# Mutating a nanobody against bacterial serine acetyltransferase

The target is a bacterial serine acetyltransferase: MSTKYGINLGNGSNIGRGIYLGHAYGINVNPKASLGENCNLHKGCTVGQENRGARKGAPTLGDRVWVGSGAVVVGSIVVGDDVMIAPNAFVNHDVPSHSIVIGNPCKVIHREDATAGYVENCINESSGLREISL

The starting nanobody, numbered sequentially like the target: QVQLVESGGGLVQAGGSLRLSCAASGSTSSIPYMGWYRQAPGKERELVAAIIIRHGLPYYADSVKGRFTISRDNAKNTVYLQMNSLKPEDTAVYYCAAEDGREMTQYWGQGTQVTVSS

Backbone model:
């Protein structure tokens, strides 16, 4: 994985199709993390390993997870599908599908179609993969 | 590019009210999130209130629930923070932030001081 543009997608990560990184810098994804399809990762966010305790390990994120600027998702946790993680949120516990997550400590709010309008039409292999290949 | 300009800060007695404004300009057509953060001396910056634009969903930190109200004027690309029943512990620099959906990054204003005297 190249860090030329400040992007660190750890070697061996399981990342689904349609990931979108935009003009992102400072994005860090731990090699043991798993991300589903059509996830959007914003500048300065971290999907990271927890080194101690019951949540030791790296996160699993489902499909259509929108990770806002500066947000931190850490530990052996499961984030479901259709989850919007707001900027600078700190997530260290499981998050159900169809959620909006805000704050530190974070609050989880149920919302159908949480990522609608933000992750729409990203499941287009040509558009999503073009951002990465550049 | 998004530019944020805060206004409305100042000195107020405990129990009083202030209304902060944050006007967004520039490439504002795709802003999914706007929020108010505050930083007291010696403390880390914390989220106070936010609005998720497409859902119209407001969020409030527990410390301000029932006292603060976030709202948006769609015509002016402006969010407001109405702060009622102010306490000395609300003293901080208040920052407006917006998420730029196109560049997938967050922009910040320069901050406005709020001082609540006992």
């Amino acid at each position: 994985m190249s860090t030329k543009y400040g992007i660190n997608l750890g070697n061996g990560s399981n990342i689904g199709r349609g990931i979108y990184l935009g003009h992102a810098y400072g994005i860090n994804v731990n090699p043991k993390a798993s991300l589903g399809e059509n996830c959007n990762l914003h500048k300065g966010c971290t999907v990271g390993q927890e080194n101690r305790g019951a949540r030791k390990g790296a996160p699993t994120l489902g499909d259509r997870v929108w990770v806002g600027s500066g947000a931190v998702v850490v530990g052996s946790i499961v984030v479901g599908d259709d989850v919007m993680i707001a900027p600078n949120a700190f997530v260290n516990h499981d998050v159900p599908s169809h959620s909006i997550v805000i704050g530190n400590p974070c609050k989880v709010i149920h919302r159908e179609d949480a990522t609608a309008g933000y992750v729409e039409n990203c499941i287009n292999e040509s558009s999503g993969l073009r951002e990465i290949s550049l | 590019q998004v530019q944020l300009v805060e206004s409305g800060g100042g000195l107020v007695q405990a129990g009083g009210s202030l209304r902060l404004s944050c006007a967004a300009s520039g490439s504002t057509s795709s802003i999914p999130y706007m929020g108010w953060y505050r930083q007291a001396p010696g403390k880390e910056r914390e989220l106070v209130a936010a609005i998720i634009i497409r859902h119209g969903l407001p969020y409030y930190a527990d410390s301000v629930k029932g006292r603060f109200t976030i709202s948006r004027d769609n015509a002016k690309n402006t969010v407001y923070l109405q702060m009622n029943s102010l306490k000395p512990e609300d003293t901080a620099v208040y920052y407006c932030a917006a998420e730029d959906g196109r560049e997938m990054t967050q922009y910040w204003g320069q901050g406005t001081q709020v001082t609540v005297s006992s």

All structures and outcomes here are computed predictions, and none has been measured in the lab.

## Y59K + R102W

What happens with lysine at binder position 59 and tryptophan at 102? Y59, in CDR2, rests against target I102 and K107, while R102, in CDR3, just grazes target Y20.

Computed binding drops sharply, and the variant has no reliable placement. Lysine may be repelled by target K107, or tryptophan may be too bulky.

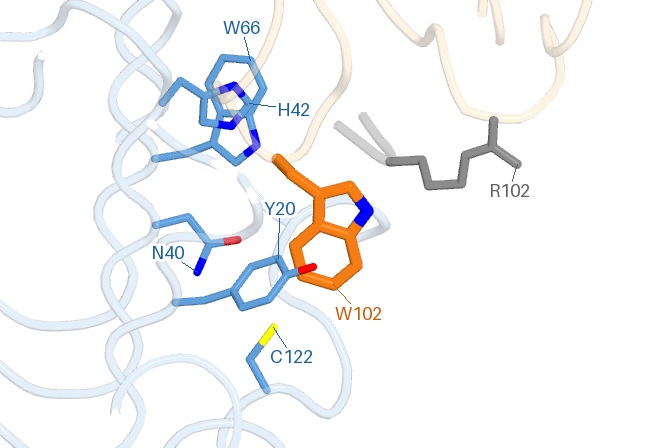
R102W overlaid on the earlier pose near target Y20, N40 and H42, with the old side chain gray, the new one orange and target residues blue. In every panel, a dashed line is a polar contact in that particular model; the text goes by what most predictions agree on, which may be fewer bonds.

## R54E + T105E + Q106E

How do three glutamates fare? Binder R54 contacts target G117 and Y118, T105 touches target K43, and Q106 meets target P87 and hydrogen-bonds to S69 and N88.

The trio is computed to be strongly unfavorable, with no dependable binding mode. Desolvating so much new negative charge may cost more than target K43 could repay.

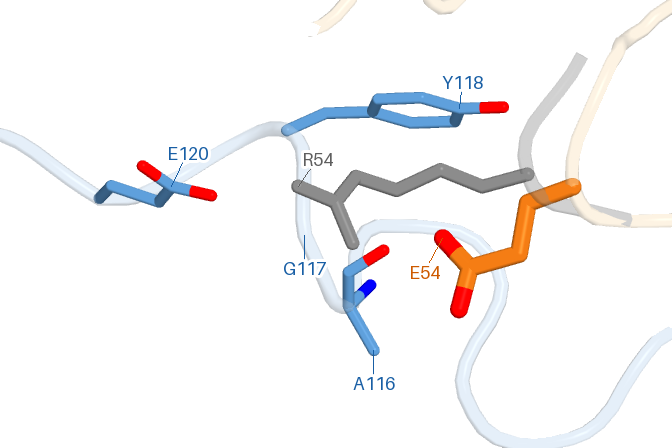
R54E beside target G117, Y118 and E120.

## Y33H + R54Y + T105D

What about histidine in CDR1, tyrosine in CDR2 and aspartate in CDR3? Binder Y33 lies against target A86 and P87, R54 against G117 and Y118, and T105 against K43.

This variant falls far behind in the prediction, and its position is uncertain. Histidine may be too polar for the alanine and proline, though either other mutation could be responsible.

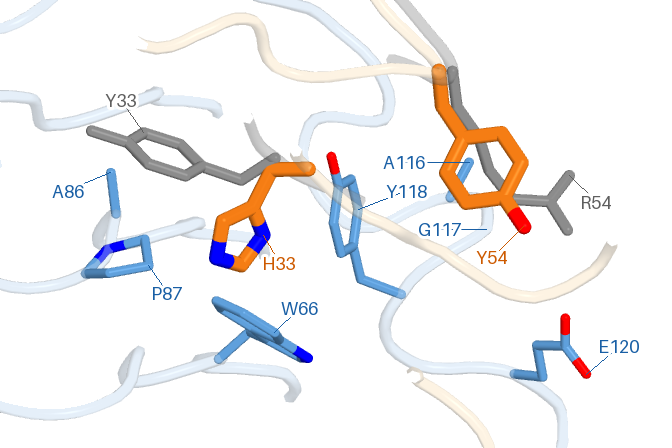
R54Y and Y33H with target A86, P87, G117 and Y118.

## R54K + Y59F + T105Q

Do chemically similar replacements make a difference? Binder R54 sits by target G117 and Y118, Y59 by I102 and K107, and T105 by K43.

Predicted binding is essentially unchanged, so the starting design remains the running best. All three keep their contacts, including the hydrogen bond from the backbone of 54 to target Y118. Neither arginine's guanidinium nor tyrosine's hydroxyl appears essential here.

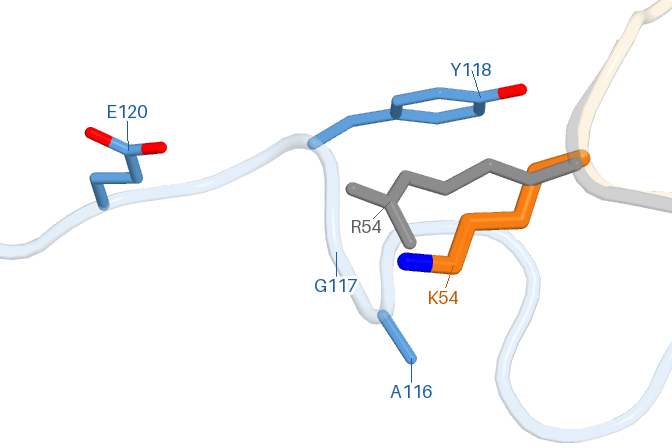
R54K next to target G117 and Y118.

## Y59D + E99L + T105V

Can one aspartate and two aliphatic side chains serve? Binder Y59 covers target I102 and K107, and T105 touches K43. E99, in CDR3, hydrogen-bonds to target H42 and S69 and nestles against W66 and P87.

The combination is predicted to impair binding severely, leaving no trustworthy arrangement. Leucine cannot make glutamate's side-chain hydrogen bonds, and aspartate offers target I102 no ring, so both are plausible causes.

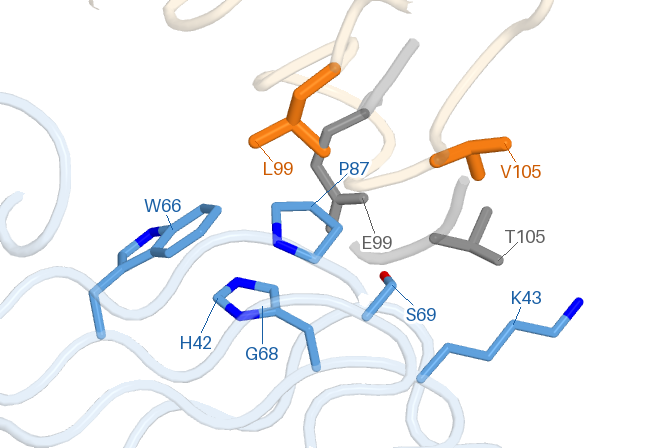
E99L and T105V among target H42, K43, W66 and S69.

## Y33F + R102G + E103Q

What follows from removing a hydroxyl and two charges? Binder Y33 contacts target A86 and P87, while R102 and E103 only brush target Y20 and H23, respectively.

The variant comes out ahead in the prediction and becomes the running best. F33 keeps both contacts, G102 has no lasting partner, and Q103 hydrogen-bonds to target H23. Elsewhere, binder L57 loses touch with target I100. The new bond or the less polar ring may help, but their effects cannot be separated.

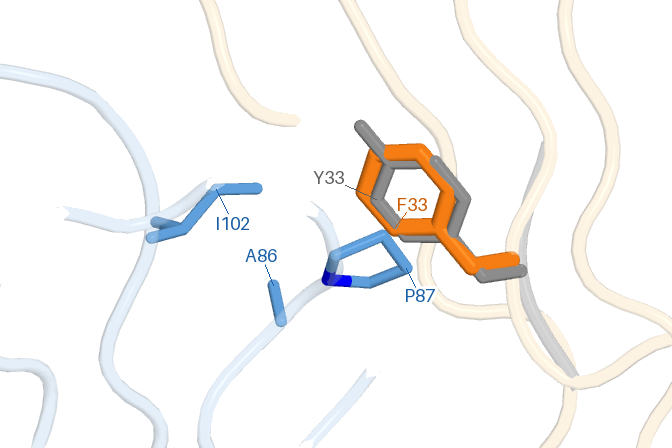
Y33F against target A86 and P87.

## P32R + A50L + R54Q

Is there room for larger residues at 32 and 50, alongside glutamine at 54? Binder P32 fits against target W66 and Y118, its backbone bonding to Y118. A50 skims target I102, and R54 lies along G117 and Y118.

Computed binding goes down steeply, and the model cannot settle on a complex. Arginine might disrupt proline's compact fit against the aromatic rings, or leucine might crowd the interface.

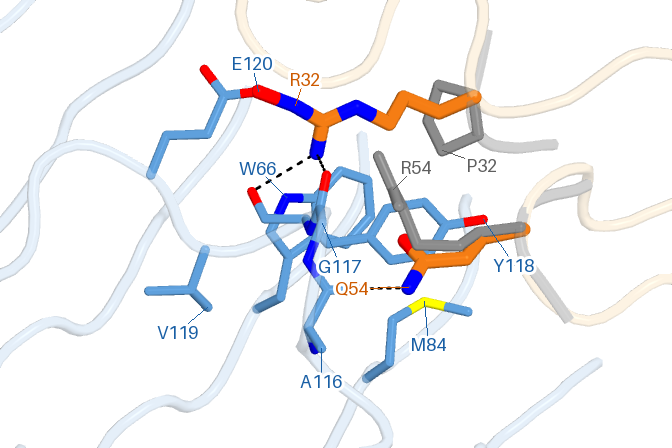
P32R and R54Q near target W66, G117 and Y118.

## F33D + E99S

Could shorter polar residues work at 33 and 99? Binder F33 covers target A86 and P87, and E99 forms hydrogen bonds with target H42 and S69.

The pair is predicted to impair binding greatly, with no credible docking. Aspartate would put charge against a nonpolar patch, and serine is probably too short to span glutamate's partners.

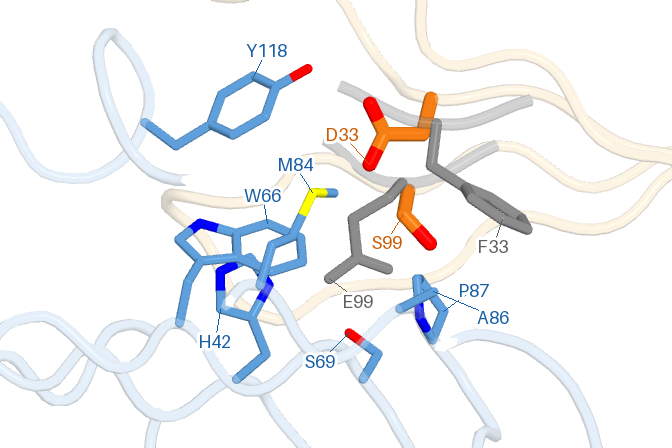
E99S and F33D overlaid on the earlier pose, near target H42, S69, A86 and P87.

## P32F + E99I

What if both residues beside target W66 become more hydrophobic? Binder P32 also touches target Y118, while E99 bonds to H42 and S69.

In the prediction, this variant lands far behind and lacks a well-defined orientation. Isoleucine gives up the side-chain hydrogen bonds, and replacing proline may reshape CDR1.

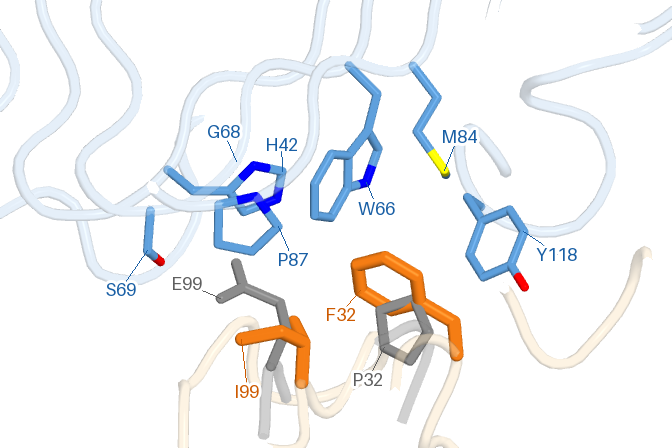
P32F and E99I around target H42, W66 and Y118.

## I52E + E99Y

How does the design respond to glutamate at 52 and tyrosine at 99? Binder I52, in CDR2, leans on target M84 and I100, and E99 links target H42 and S69.

Computed binding plunges, and no convincing complex emerges. Burying a carboxylate against methionine and isoleucine is likely costly, and tyrosine may not fit where glutamate does.

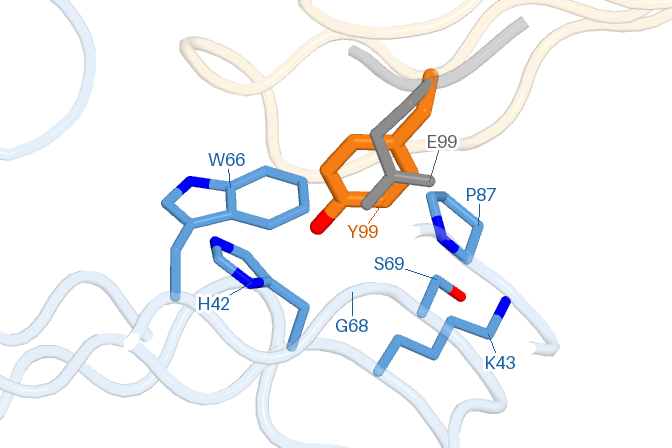
E99Y among target H42, W66, S69 and P87.

## F33Y + G101S + T105L

What does restoring tyrosine at 33 do alongside two CDR3 mutations? Binder F33 meets target A86 and P87, G101 lightly touches H42, and T105 contacts K43.

The set is computed to be highly unfavorable, and its placement is unresolved. Tyrosine is accommodated in the starting design, so suspicion falls more on the other two. The loop may need glycine's flexibility, for instance.

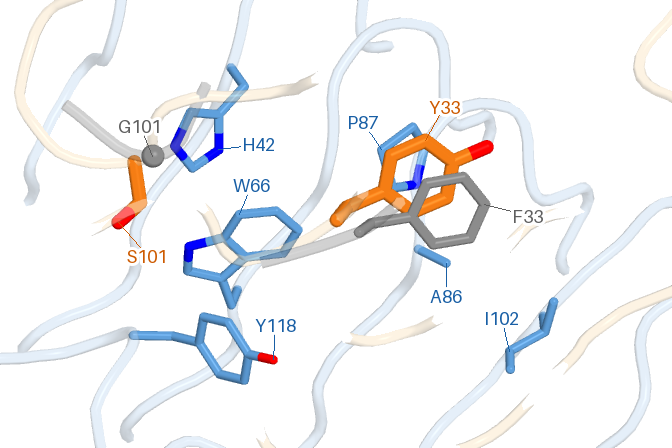
F33Y and G101S near target H42, A86 and P87.

## F33L + L57K

Can leucine stand in at 33 while lysine enters CDR2? Binder F33 rests on target A86 and P87, and L57 on target I109.

Predicted binding falls a long way, with no reliable geometry to inspect. Leucine may cover less surface than the ring, and lysine brings charge to a hydrophobic contact.

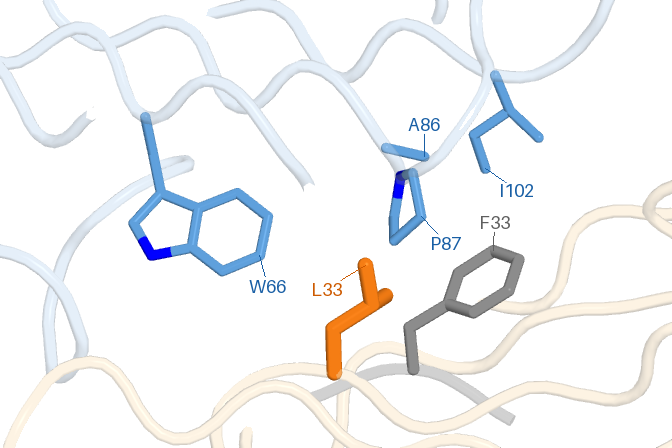
F33L beside target A86 and P87.

## D100S + M104I

How do serine and isoleucine suit CDR3? Binder D100 only grazes target H42. M104 reaches target Y20, L21, G22, N40, L41 and H42, and shares a backbone hydrogen bond with K43.

This variant trails badly in the prediction, without a dependable binding mode. Shorter, branched isoleucine probably cannot follow methionine's path across so many residues, although D100S may contribute.

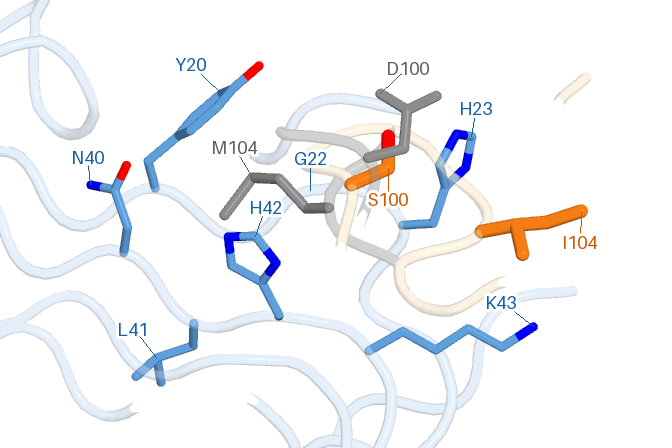
M104I and D100S overlaid on the earlier pose, near target Y20, N40, H42 and K43.

## F33D + D100N + T105V

What comes of adding an aspartate to CDR1 and removing one from CDR3, with valine at 105? Binder F33 contacts target A86 and P87, D100 skims H42, and T105 touches K43.

These mutations are predicted to impair binding heavily, and the nanobody finds no clear position. Charge on the nonpolar patch is again a suspect, but T105V also appears in an earlier unfavorable variant.

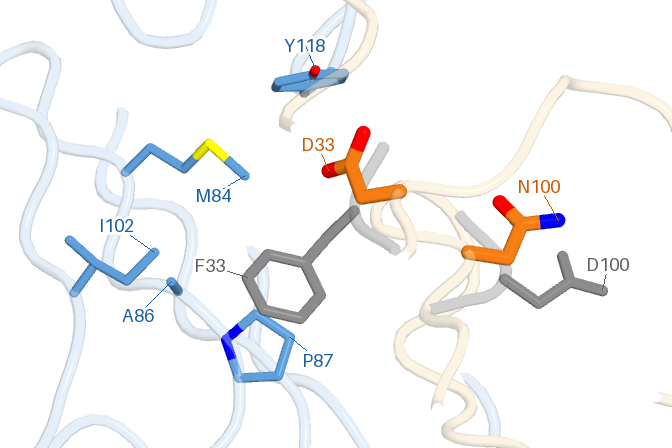
F33D and D100N overlaid on the earlier pose, with target A86 and P87.

## R54I + Q106L

Can aliphatic residues replace two long polar ones? Binder R54 contacts target G117 and Y118. In the running best, Q106 hydrogen-bonds to target N88 and, through both backbone and side chain, to S69.

The pair is predicted to improve binding and is carried forward. I54 retains arginine's contacts, including the backbone bond to target Y118. L106 gives up the side-chain bonds but keeps its backbone bond to target S69 and settles against P87. Binder M104 gains a backbone bond to target S69 and loses contact with G22.

Added nonpolar contact with the backbone bonds intact may explain the gain, though neither mutation is tried alone.

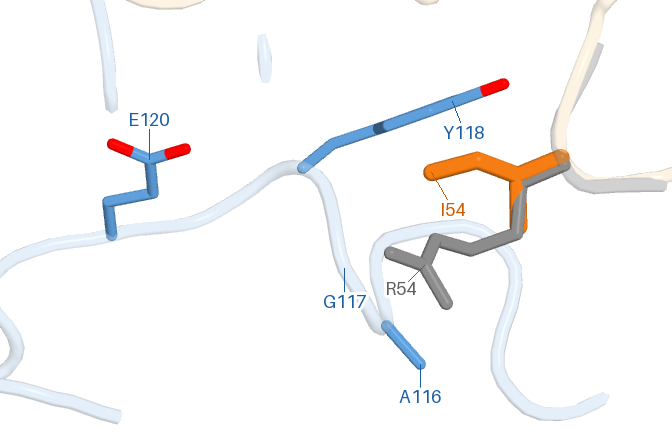
R54I alongside target G117 and Y118.

## M34V + G56D

Do positions without a steady target contact matter? Binder M34 in CDR1 and G56 in CDR2 are both of this kind.

Computed binding goes up, making this the running best. Neither new residue has a lasting target partner, so the contacts do not explain the result. An effect on loop shape is possible.

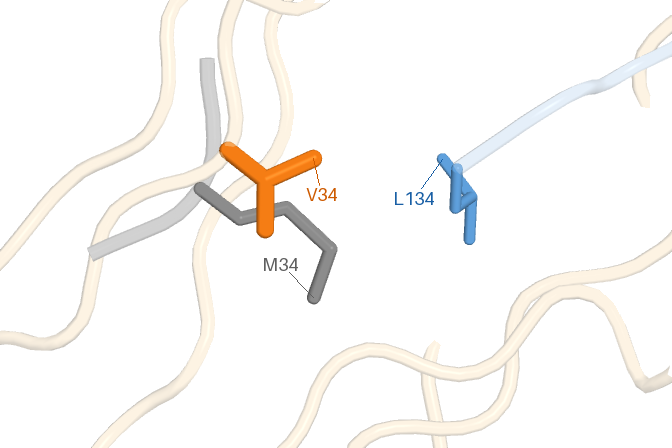
M34V shown with target L134.

## F33L + L106I

What happens when both 33 and 106 change beside target P87? Binder F33 also touches target A86, and the backbone of L106 bonds to target S69.

The variant is computed to be unfavorable and is not kept. L33 holds target P87 but loses A86, while I106 keeps its backbone bond and shifts from P87 to S69. Binder M104 loses its own bond to S69. New contacts, from binder E99 to target S69 and binder M104 to target L41, apparently do not offset this and the thinner coverage of A86 and P87.

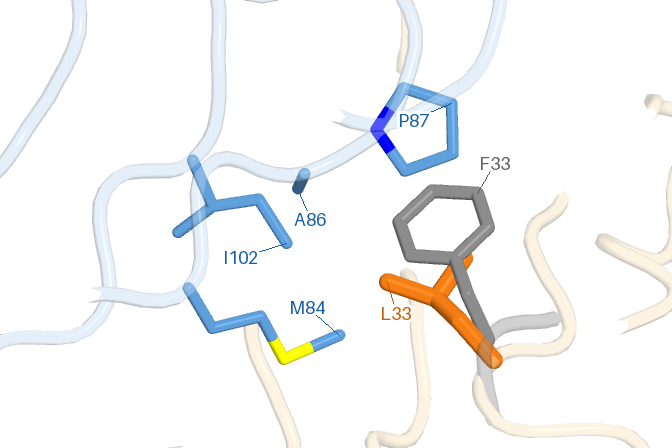
F33L near target M84, A86 and P87.

## The resulting design

The best design overall carries Y33F + M34V + R54I + G56D + R102G + E103Q + Q106L. It comes out far ahead of the start in the prediction, with a confidently modelled interface.

Its sequence is: QVQLVESGGGLVQAGGSLRLSCAASGSTSSIPFVGWYRQAPGKERELVAAIIIIHDLPYYADSVKGRFTISRDNAKNTVYLQMNSLKPEDTAVYYCAAEDGGQMTLYWGQGTQVTVSS

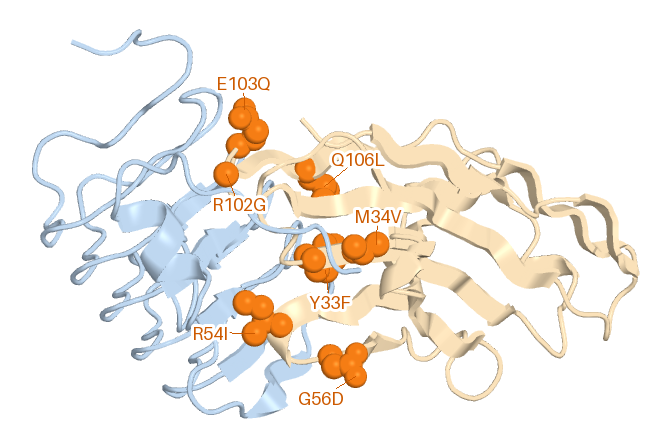
The final complex, with the target pale blue, the binder pale orange and side chains that differ from the start as orange spheres.

## What this target wants

The predictions favor nonpolar coverage: binder P32 against target W66 and Y118, a ring at 33 over A86 and P87, and leucine at 106 beside P87. In CDR2, I52, H55, L57 and an aromatic residue at 59 cover target M84, I100, I102 and I109. Position 54 bonds to target Y118 through its backbone and accepts arginine, lysine or isoleucine.

They also favor keeping binder E99, which hydrogen-bonds to target H42 and S69, and the long, flexible M104. Every variant replacing either falls far behind, though always with other mutations present. In the final model, binder H55 also bonds to the backbone of target A114, and framework Y37 to target N88.

The predictions argue against charge at binder positions 32, 33, 52, 57 and 59, a smaller side chain at 33, and acidic or aliphatic residues at 105. Since all variants combine mutations, these preferences remain inferences.